Side-chain swaps in a minibinder against a Streptomyces cell division protein

The starting design was a helical minibinder of 65 residues that lay across the strands and adjoining loops of its target, a cell division protein from Streptomyces. All structures and binding outcomes here were computed, and none was measured.

Target sequence: MSVVEQHARAHIFTEDVPDDVGAVPVVLRYDSLQDPRAVMVDLPGPHEWTFPRSLLEQGLRAPAGSGDVRVWPCGRVQAVIEFHSTRGVSVVQLDTKAVLRFLKRTYRASPAAVAHG

Starting design: MKEELIEALQKIIEEIAKEDKAVAKALERYLERIKESKSESDIKIYTKAFLNLVKIAEEEMEKNQ

Co-folded model of the target and the binder:
């Protein structure tokens, strides 16, 4: 099975979401048959963001960006993903453990993590 | 004013840094995003994210007593 769906809880800050709702469920997705180099995040209001898996890997260590997406570590236990659009920034704070578990699962579903430097 | 906001957030970072330098570093990154932002909407979003991290950090400090 080439599809990975990792459910996690996140704090989401965007124009369309009230800031007092607390942590909400989000889904991280990977489909090696569609694109083994990409990952996807579903945000409230049915919008799916696609970005390089390598960005997520890099961003867990130090701030990294690719196009409209930035990823960086946040304290000891959280990661931040920023999604930039014409309507402004959406900031997603996720547990680092959930992101690491997702990545690990994508490596198992991948046809060997393509050797990129 | 944006300058007043930055000043207040910097004070919070200094207090957090006494207890948790990793969290303080993350708060500094939010502050850098605020300083870079030209959009009042983006500044508001980053400020909300900043304050949420402070809340989480305060909850962790209570656990450590």
């Amino acid at each position: 099975m080439s599809v990975v769906e990792q459910h996690a809880r996140a704090h989401i800050f965007t124009e369309d979401v009230p800031d007092d709702v607390g942590a909400v469920p989000v889904v991280l997705r990977y489909d090696s048959l569609q694109d083994p180099r990409a990952v996807m995040v579903d945000l409230p209001g049915p919008h799916e963001w696609t970005f390089p898996r390598s960005l997520l890997e890099q961003g867990l260590r130090a701030p990294a960006g690719s196009g409209d997406v930035r990823v960086w570590p946040c304290g000891r236990v959280q990661a931040v993903i920023e999604f930039h659009s014409t309507r402004g920034v959406s900031v997603v704070q996720l547990d680092t453990k959930a992101v690491l578990r997702f990545l690990k699962r994508t490596y198992r579903a991948s046809p060997a993590a393509v050797a990129h430097g | 004013m944006k300058e007043e906001l930055i000043e207040a957030l910097q004070k919070i970072i200094e207090e957090i840094a006494k207890e948790d330098k990793a969290v303080a570093k993350a708060l500094e990154r939010y502050l850098e995003r605020i300083k870079e932002s030209k959009s009042e909407s983006d500044i508001k979003i980053y400020t909300k994210a900043f304050l949420n991290l402070v809340k989480i950090a305060e909850e962790e400090m209570e656990k450590n007593q």

The binder's second and third helices formed the interface. From helix 2, Ala26, Arg29 and Tyr30 covered the area around target Trp72 and Cys74, while Arg33 paired with target Glu82. From helix 3, Ile45, Tyr46 and Ala49 lay over a hydrophobic patch made of target Phe13, Val89 and Val91. Nearby, binder Lys48 formed a salt bridge with target Asp19, and binder Asn52 hydrogen-bonded to target Gln93.

Round 1. Y46F removed the hydroxyl from binder Tyr46, which had hydrogen-bonded to target Glu82 and rested against Glu82, Val89 and Val91. Predicted affinity was essentially unchanged, and the starting design was retained. Phenylalanine kept the same neighbours without the hydrogen bond, suggesting that the hydroxyl added little.

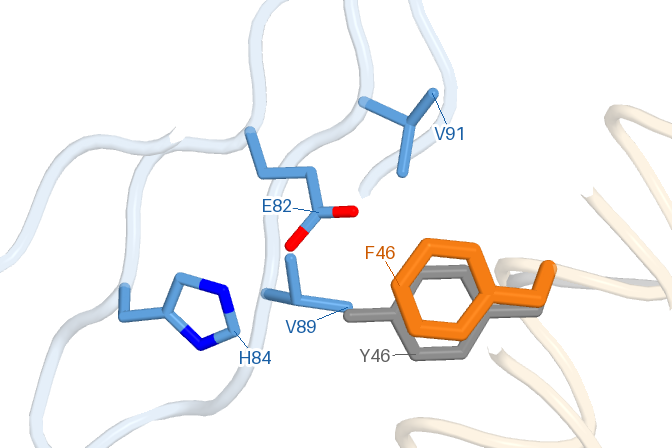
Y46F, with the old side chain in gray, the new one in orange, and target Glu82, His84, Val89 and Val91 in blue. Only one of the repeated predictions is pictured each time, with dashes for its possible hydrogen bonds; only those that persist from model to model count as bonds in the text.

Round 2. Y30W + E60Q changed both interface helices. Binder Tyr30 had touched target Trp72 and Val91 and hydrogen-bonded to Gln93, while binder Glu60 had no lasting contact. The pair was predicted to bind worse and was dropped. Trp30 reached additionally to target Val80 and Glu82 but lost the hydrogen bond, and Gln60 found no steady partner. Binder Tyr46 also stopped leaning on Glu82. The larger ring may have crowded this area, although neither swap was tested alone.

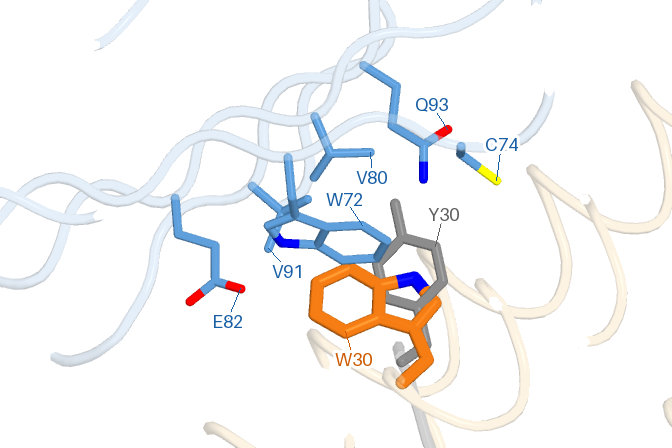
Y30W among target Trp72, Val80, Glu82, Val91 and Gln93.

Round 3. I45F + Y46M replaced neighbours on helix 3. Binder Ile45 had lain against target Phe13, Thr14, Val89 and Val91, and Tyr46 against Glu82 and the same valines. The calculation strongly disfavored the pair, which was discarded. Phe45 kept its predecessor's partners and added target Glu15, but Met46 only grazed Val91, and binder Asp42 lost its hold on target Val89. Poorer coverage of the valines was a plausible cause, though the added bulk at 45 could have contributed.

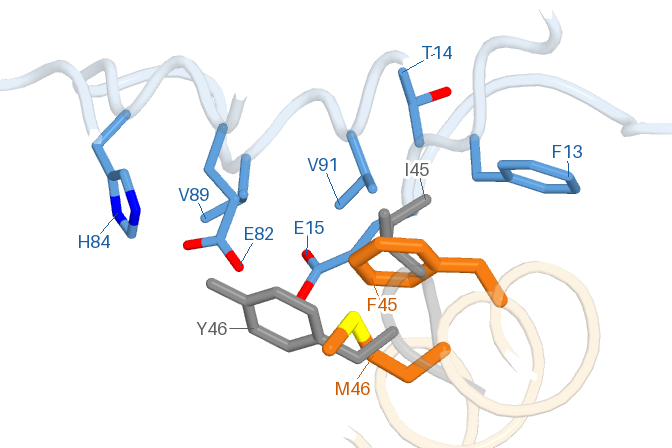
I45F + Y46M with target Phe13, Thr14, Glu15, Glu82, Val89 and Val91.

Round 4. I45K put a charge where binder Ile45 had met target Phe13, Thr14, Val89 and Val91. The prediction hardly moved, so isoleucine stayed. Lysine gave up Val91 but kept the others, adding a salt bridge to target Glu15 and a hydrogen bond to the Val89 backbone. These polar gains may have offset the loss of hydrophobic contact.

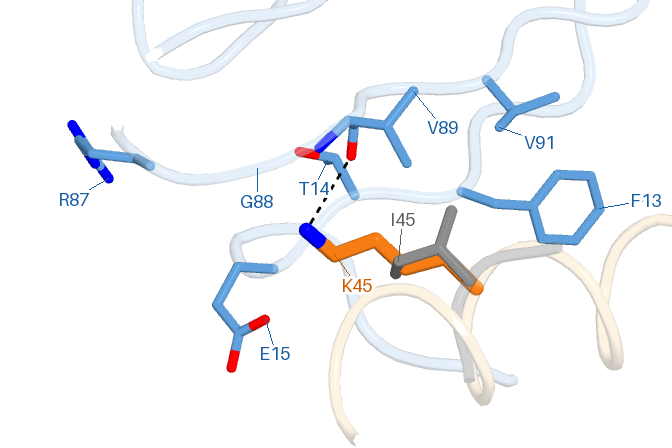
I45K beside target Phe13, Thr14, Glu15, Val89 and Val91.

Round 5. Y46A cut binder Tyr46, the partner of target Glu82, Val89 and Val91, back to a methyl group. Predicted affinity decreased, and the swap was rejected. Alanine made no stable contact, and the hydrogen bonds from binder Tyr30 to target Gln93 and from binder Asp42 to the target Val89 backbone disappeared. Since phenylalanine had been tolerated, the ring appeared to be the useful part, covering the valines and perhaps steadying nearby contacts.

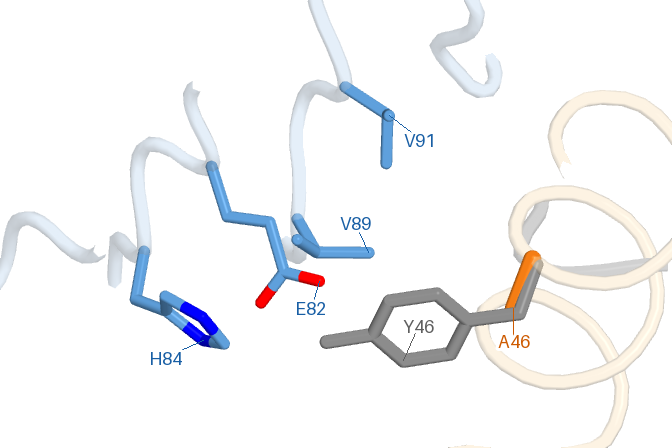
Y46A opposite target Glu82, His84, Val89 and Val91.

Round 6. I45M exchanged the branched binder Ile45, which sat on target Phe13, Thr14, Val89 and Val91, for a more flexible side chain. The variant was predicted to bind about as well as the best design so far and was not adopted. Methionine touched the same residues. Elsewhere, binder Asp42 let go of target Val89, while binder Leu53 and Ile56 reached target Gln78. Position 45 did not seem to need a precise shape.

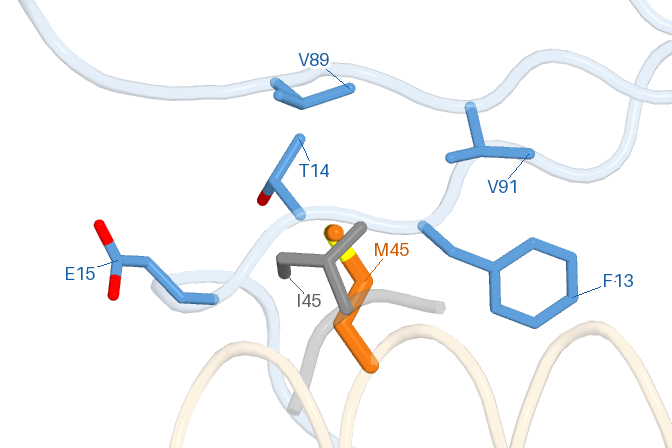
I45M against target Phe13, Thr14, Val89 and Val91.

Round 7. D42W + A49F introduced aromatic rings on helix 3. Binder Asp42 had touched target Val89 and hydrogen-bonded to its backbone. Binder Ala49 had nestled against target Phe13 and Val91, with its own backbone bonded to Gln93. Predicted affinity decreased sharply, and both swaps were dropped. The binder could not be placed reliably, so no contacts were available to explain the result. A ring may not have fitted in the space alanine occupied, but the tryptophan could also have been responsible.

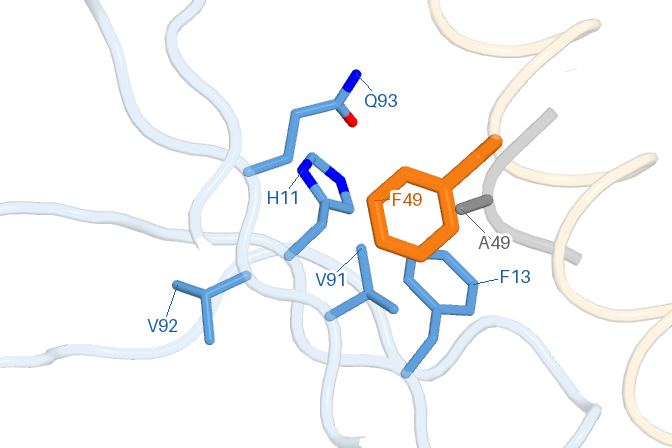
A49F with target His11, Phe13, Val91 and Gln93.

Round 8. A22P + A26G altered helix 2, where binder Ala22 had only brushed target Gly75 and Ala26 had rested on target Cys74. The pair was predicted to bind better and became the best design so far. Pro22 settled against target Gly75 and Arg76, while Gly26 made only glancing contact with Trp72 and Cys74. Proline's ring may have offered the loop more surface, and glycine may have allowed a closer approach, but their contributions were not separated.

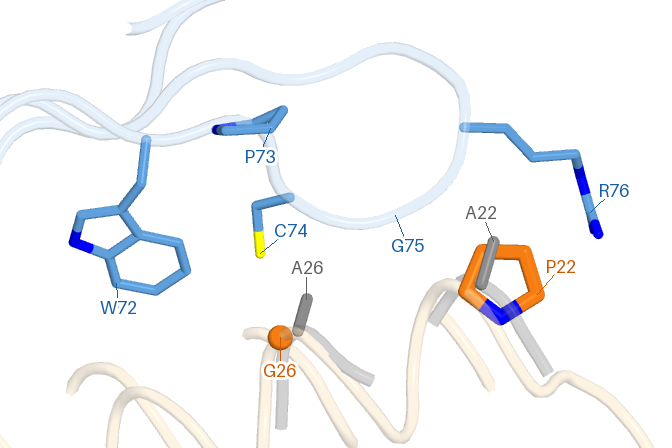
A22P + A26G along target Trp72, Pro73, Cys74, Gly75 and Arg76.

Round 9. R29F + S41Y was made with Pro22 and Gly26 in place. Binder Arg29 had lain along target Pro63 and Trp72, and Ser41, on helix 3, had hydrogen-bonded to target Glu15. The calculation disfavored the combination, and it was set aside. Phe29 kept arginine's neighbours, while Tyr41 touched target Glu15 and Gly88 and bonded to the Glu15 backbone. Binder Arg33 no longer pressed against target Glu82, but the contacts did not clearly explain the decline.

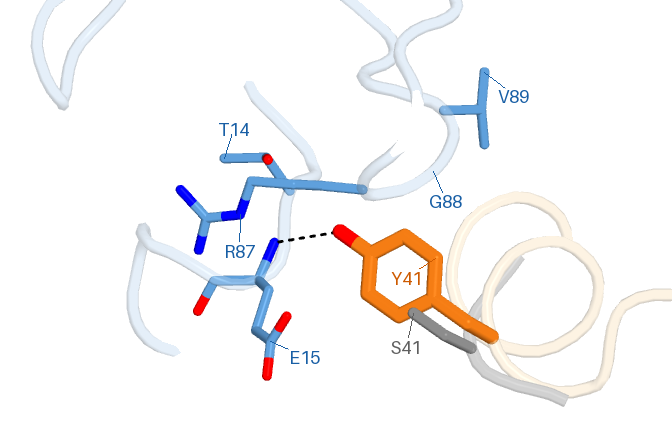
S41Y near target Thr14, Glu15, Gly88 and Val89.

Round 10. R33N shortened and neutralized binder Arg33 on helix 2, which had formed a salt bridge with target Glu82 while sitting near the positive target Arg70. Predicted binding stayed level, and arginine was retained. Asparagine hydrogen-bonded to Glu82. Relief from the repulsion may have roughly compensated for the lost salt bridge.

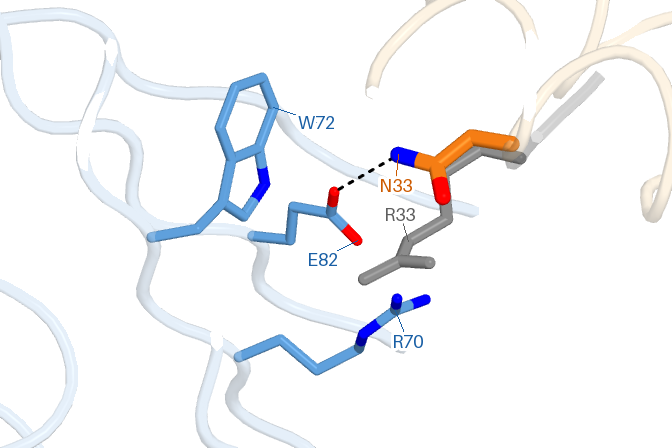
R33N beside target Arg70, Trp72 and Glu82.

Round 11. E36D took a methylene from binder Glu36, a helix 2 residue that formed a salt bridge with target Arg70 in the best design so far. The calculation showed no real preference, so glutamate stayed. The shorter aspartate had no persistent target contact. The bridge was probably worth little, as is common for charge pairs exposed to water.

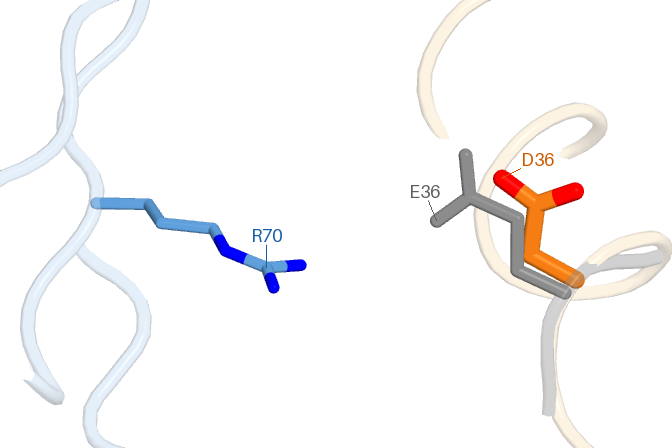
E36D and target Arg70.

Round 12. R29L + N52T replaced binder Arg29, which had touched target Pro63 and Trp72, and binder Asn52, which had touched target His11 and Phe13 and hydrogen-bonded to Gln93. Predicted affinity held steady, and neither swap was carried forward. Leu29 kept only Trp72, and Thr52 kept His11 and Phe13 without the hydrogen bond. Binder Leu53 and Ile56 gained contact with target Gln78. Either the losses were minor or these gains may have balanced them.

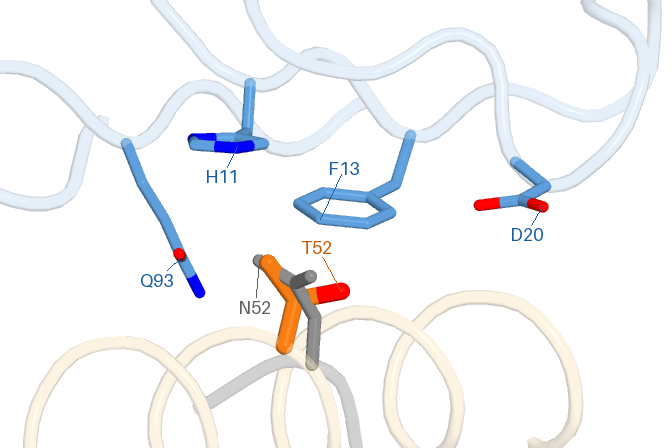
N52T with target His11, Phe13 and Gln93.

Round 13. Y30V put a small branched side chain on helix 2 in place of binder Tyr30, which had contacted target Trp72 and Val91 and hydrogen-bonded to Gln93. Predicted affinity increased, making this the best design so far. Val30 touched only Trp72, and binder Ile45 lost target Val91, but binder Leu53 gained target Gln78, Val80 and Gln93. Removing the ring may have let helix 3 settle more closely around Leu53. That reading also fitted the decline in round 2, where this position carried the larger tryptophan.

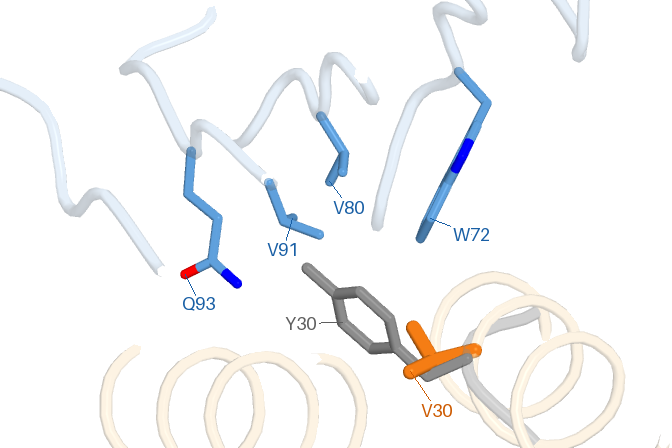
Y30V among target Trp72, Val80, Val91 and Gln93.

Round 14. I45T was made in the design carrying Pro22, Gly26 and Val30, where binder Ile45 touched target Phe13, Thr14 and Val89. It was neither favored nor disfavored by the calculation and was not kept. Threonine held Phe13 and Val89 but lost Thr14. Together with lysine and methionine, it pointed to a permissive position, probably partly open to solvent.

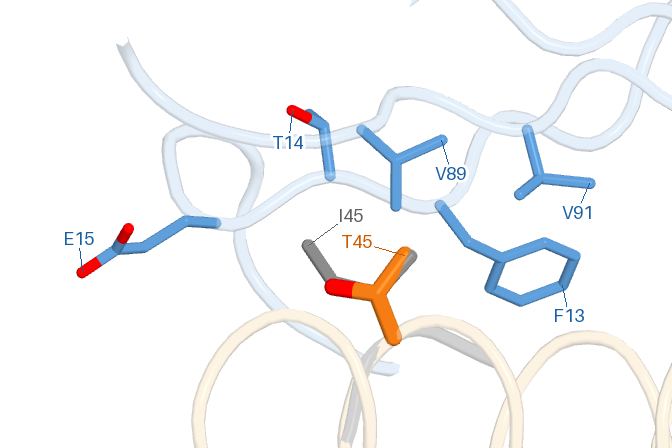
I45T next to target Phe13, Thr14 and Val89.

Round 15. R33N was repeated with Val30 present. Binder Arg33 had still been paired with target Glu82, close to target Arg70. The variant was again predicted to bind about equally well, and arginine remained. Asn33 hydrogen-bonded to Glu82 as before, so the apparent balance of attraction and repulsion seemed to survive the change at 30.

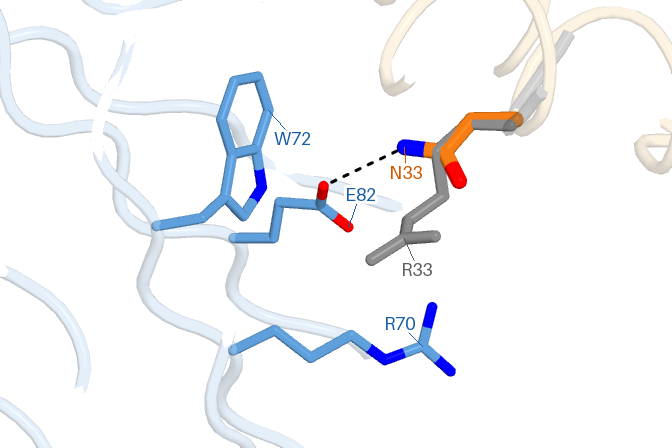
R33N with target Arg70, Trp72 and Glu82.

Round 16. S41T + L53S changed helix 3. Binder Ser41 had only skimmed target Glu15, whereas Leu53 had sat among target Cys74, Gln78, Val80 and Gln93. The pair was predicted to bind worse and was discarded. Thr41 rested against Glu15, and Ser53 hydrogen-bonded to both glutamines but lost leucine's close fit. Those bonds probably did not replace the buried hydrophobic surface, although the swap at 53 was not isolated.

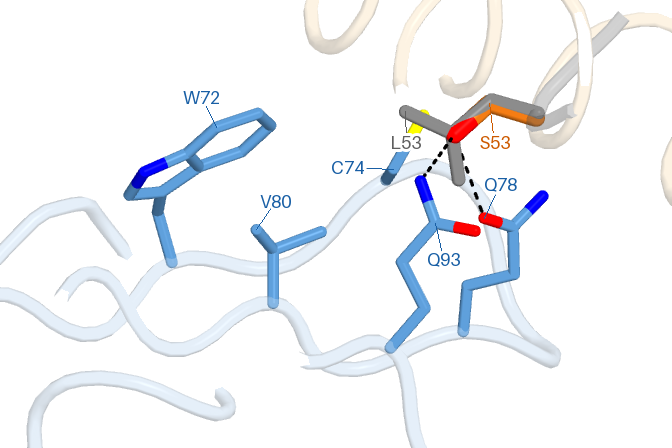
L53S among target Cys74, Gln78, Val80 and Gln93.

The best design overall came from round 13 and carried A22P + A26G + Y30V. It was predicted to bind far better than the starting design, and its interface was modelled with confidence. Binder Pro22 made a backbone-to-backbone hydrogen bond with target Gly75, and binder Ile56 and Glu60 reached target Gln78 and Val77, respectively.

Final design: MKEELIEALQKIIEEIAKEDKPVAKGLERVLERIKESKSESDIKIYTKAFLNLVKIAEEEMEKNQ

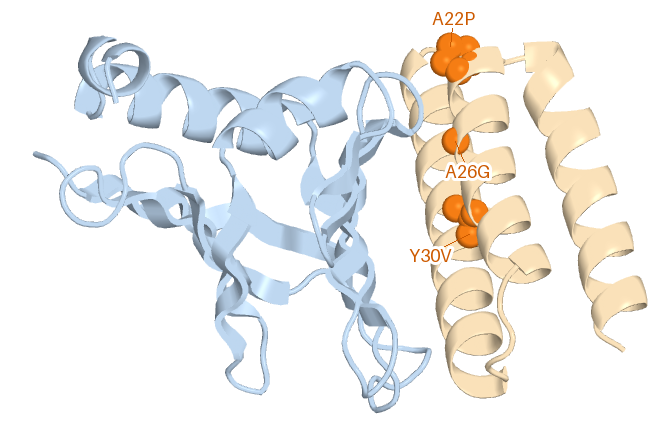
The final complex, with the target in pale blue, the binder in pale orange and the side chains that differ from the start as orange spheres.

Against this target, the predictions favored compact side chains where helix 2 met the stretch from target Trp72 to Gly75: proline at binder position 22 together with glycine at 26, and valine rather than an aromatic ring at 30. On helix 3, they favored a tyrosine or phenylalanine ring at 46 over target Val89 and Val91. Paired swaps also suggested keeping a small residue at 49, against target Phe13 and Val91, and a hydrophobic one such as leucine at 53, beside target Cys74 and Val80.

The predictions were more permissive at binder positions 33, 36 and 45, and accepted leucine at 29 with threonine at 52. Binder Lys48 kept its salt bridge to target Asp19 but was never varied. They disfavored removing the ring at 46, adding large aromatics at 42 and 49 together or at 29 and 41 together, and the pair that made 53 small and polar. Overall, they appeared to favor a close, uncrowded hydrophobic fit more than any single hydrogen bond or salt bridge tested.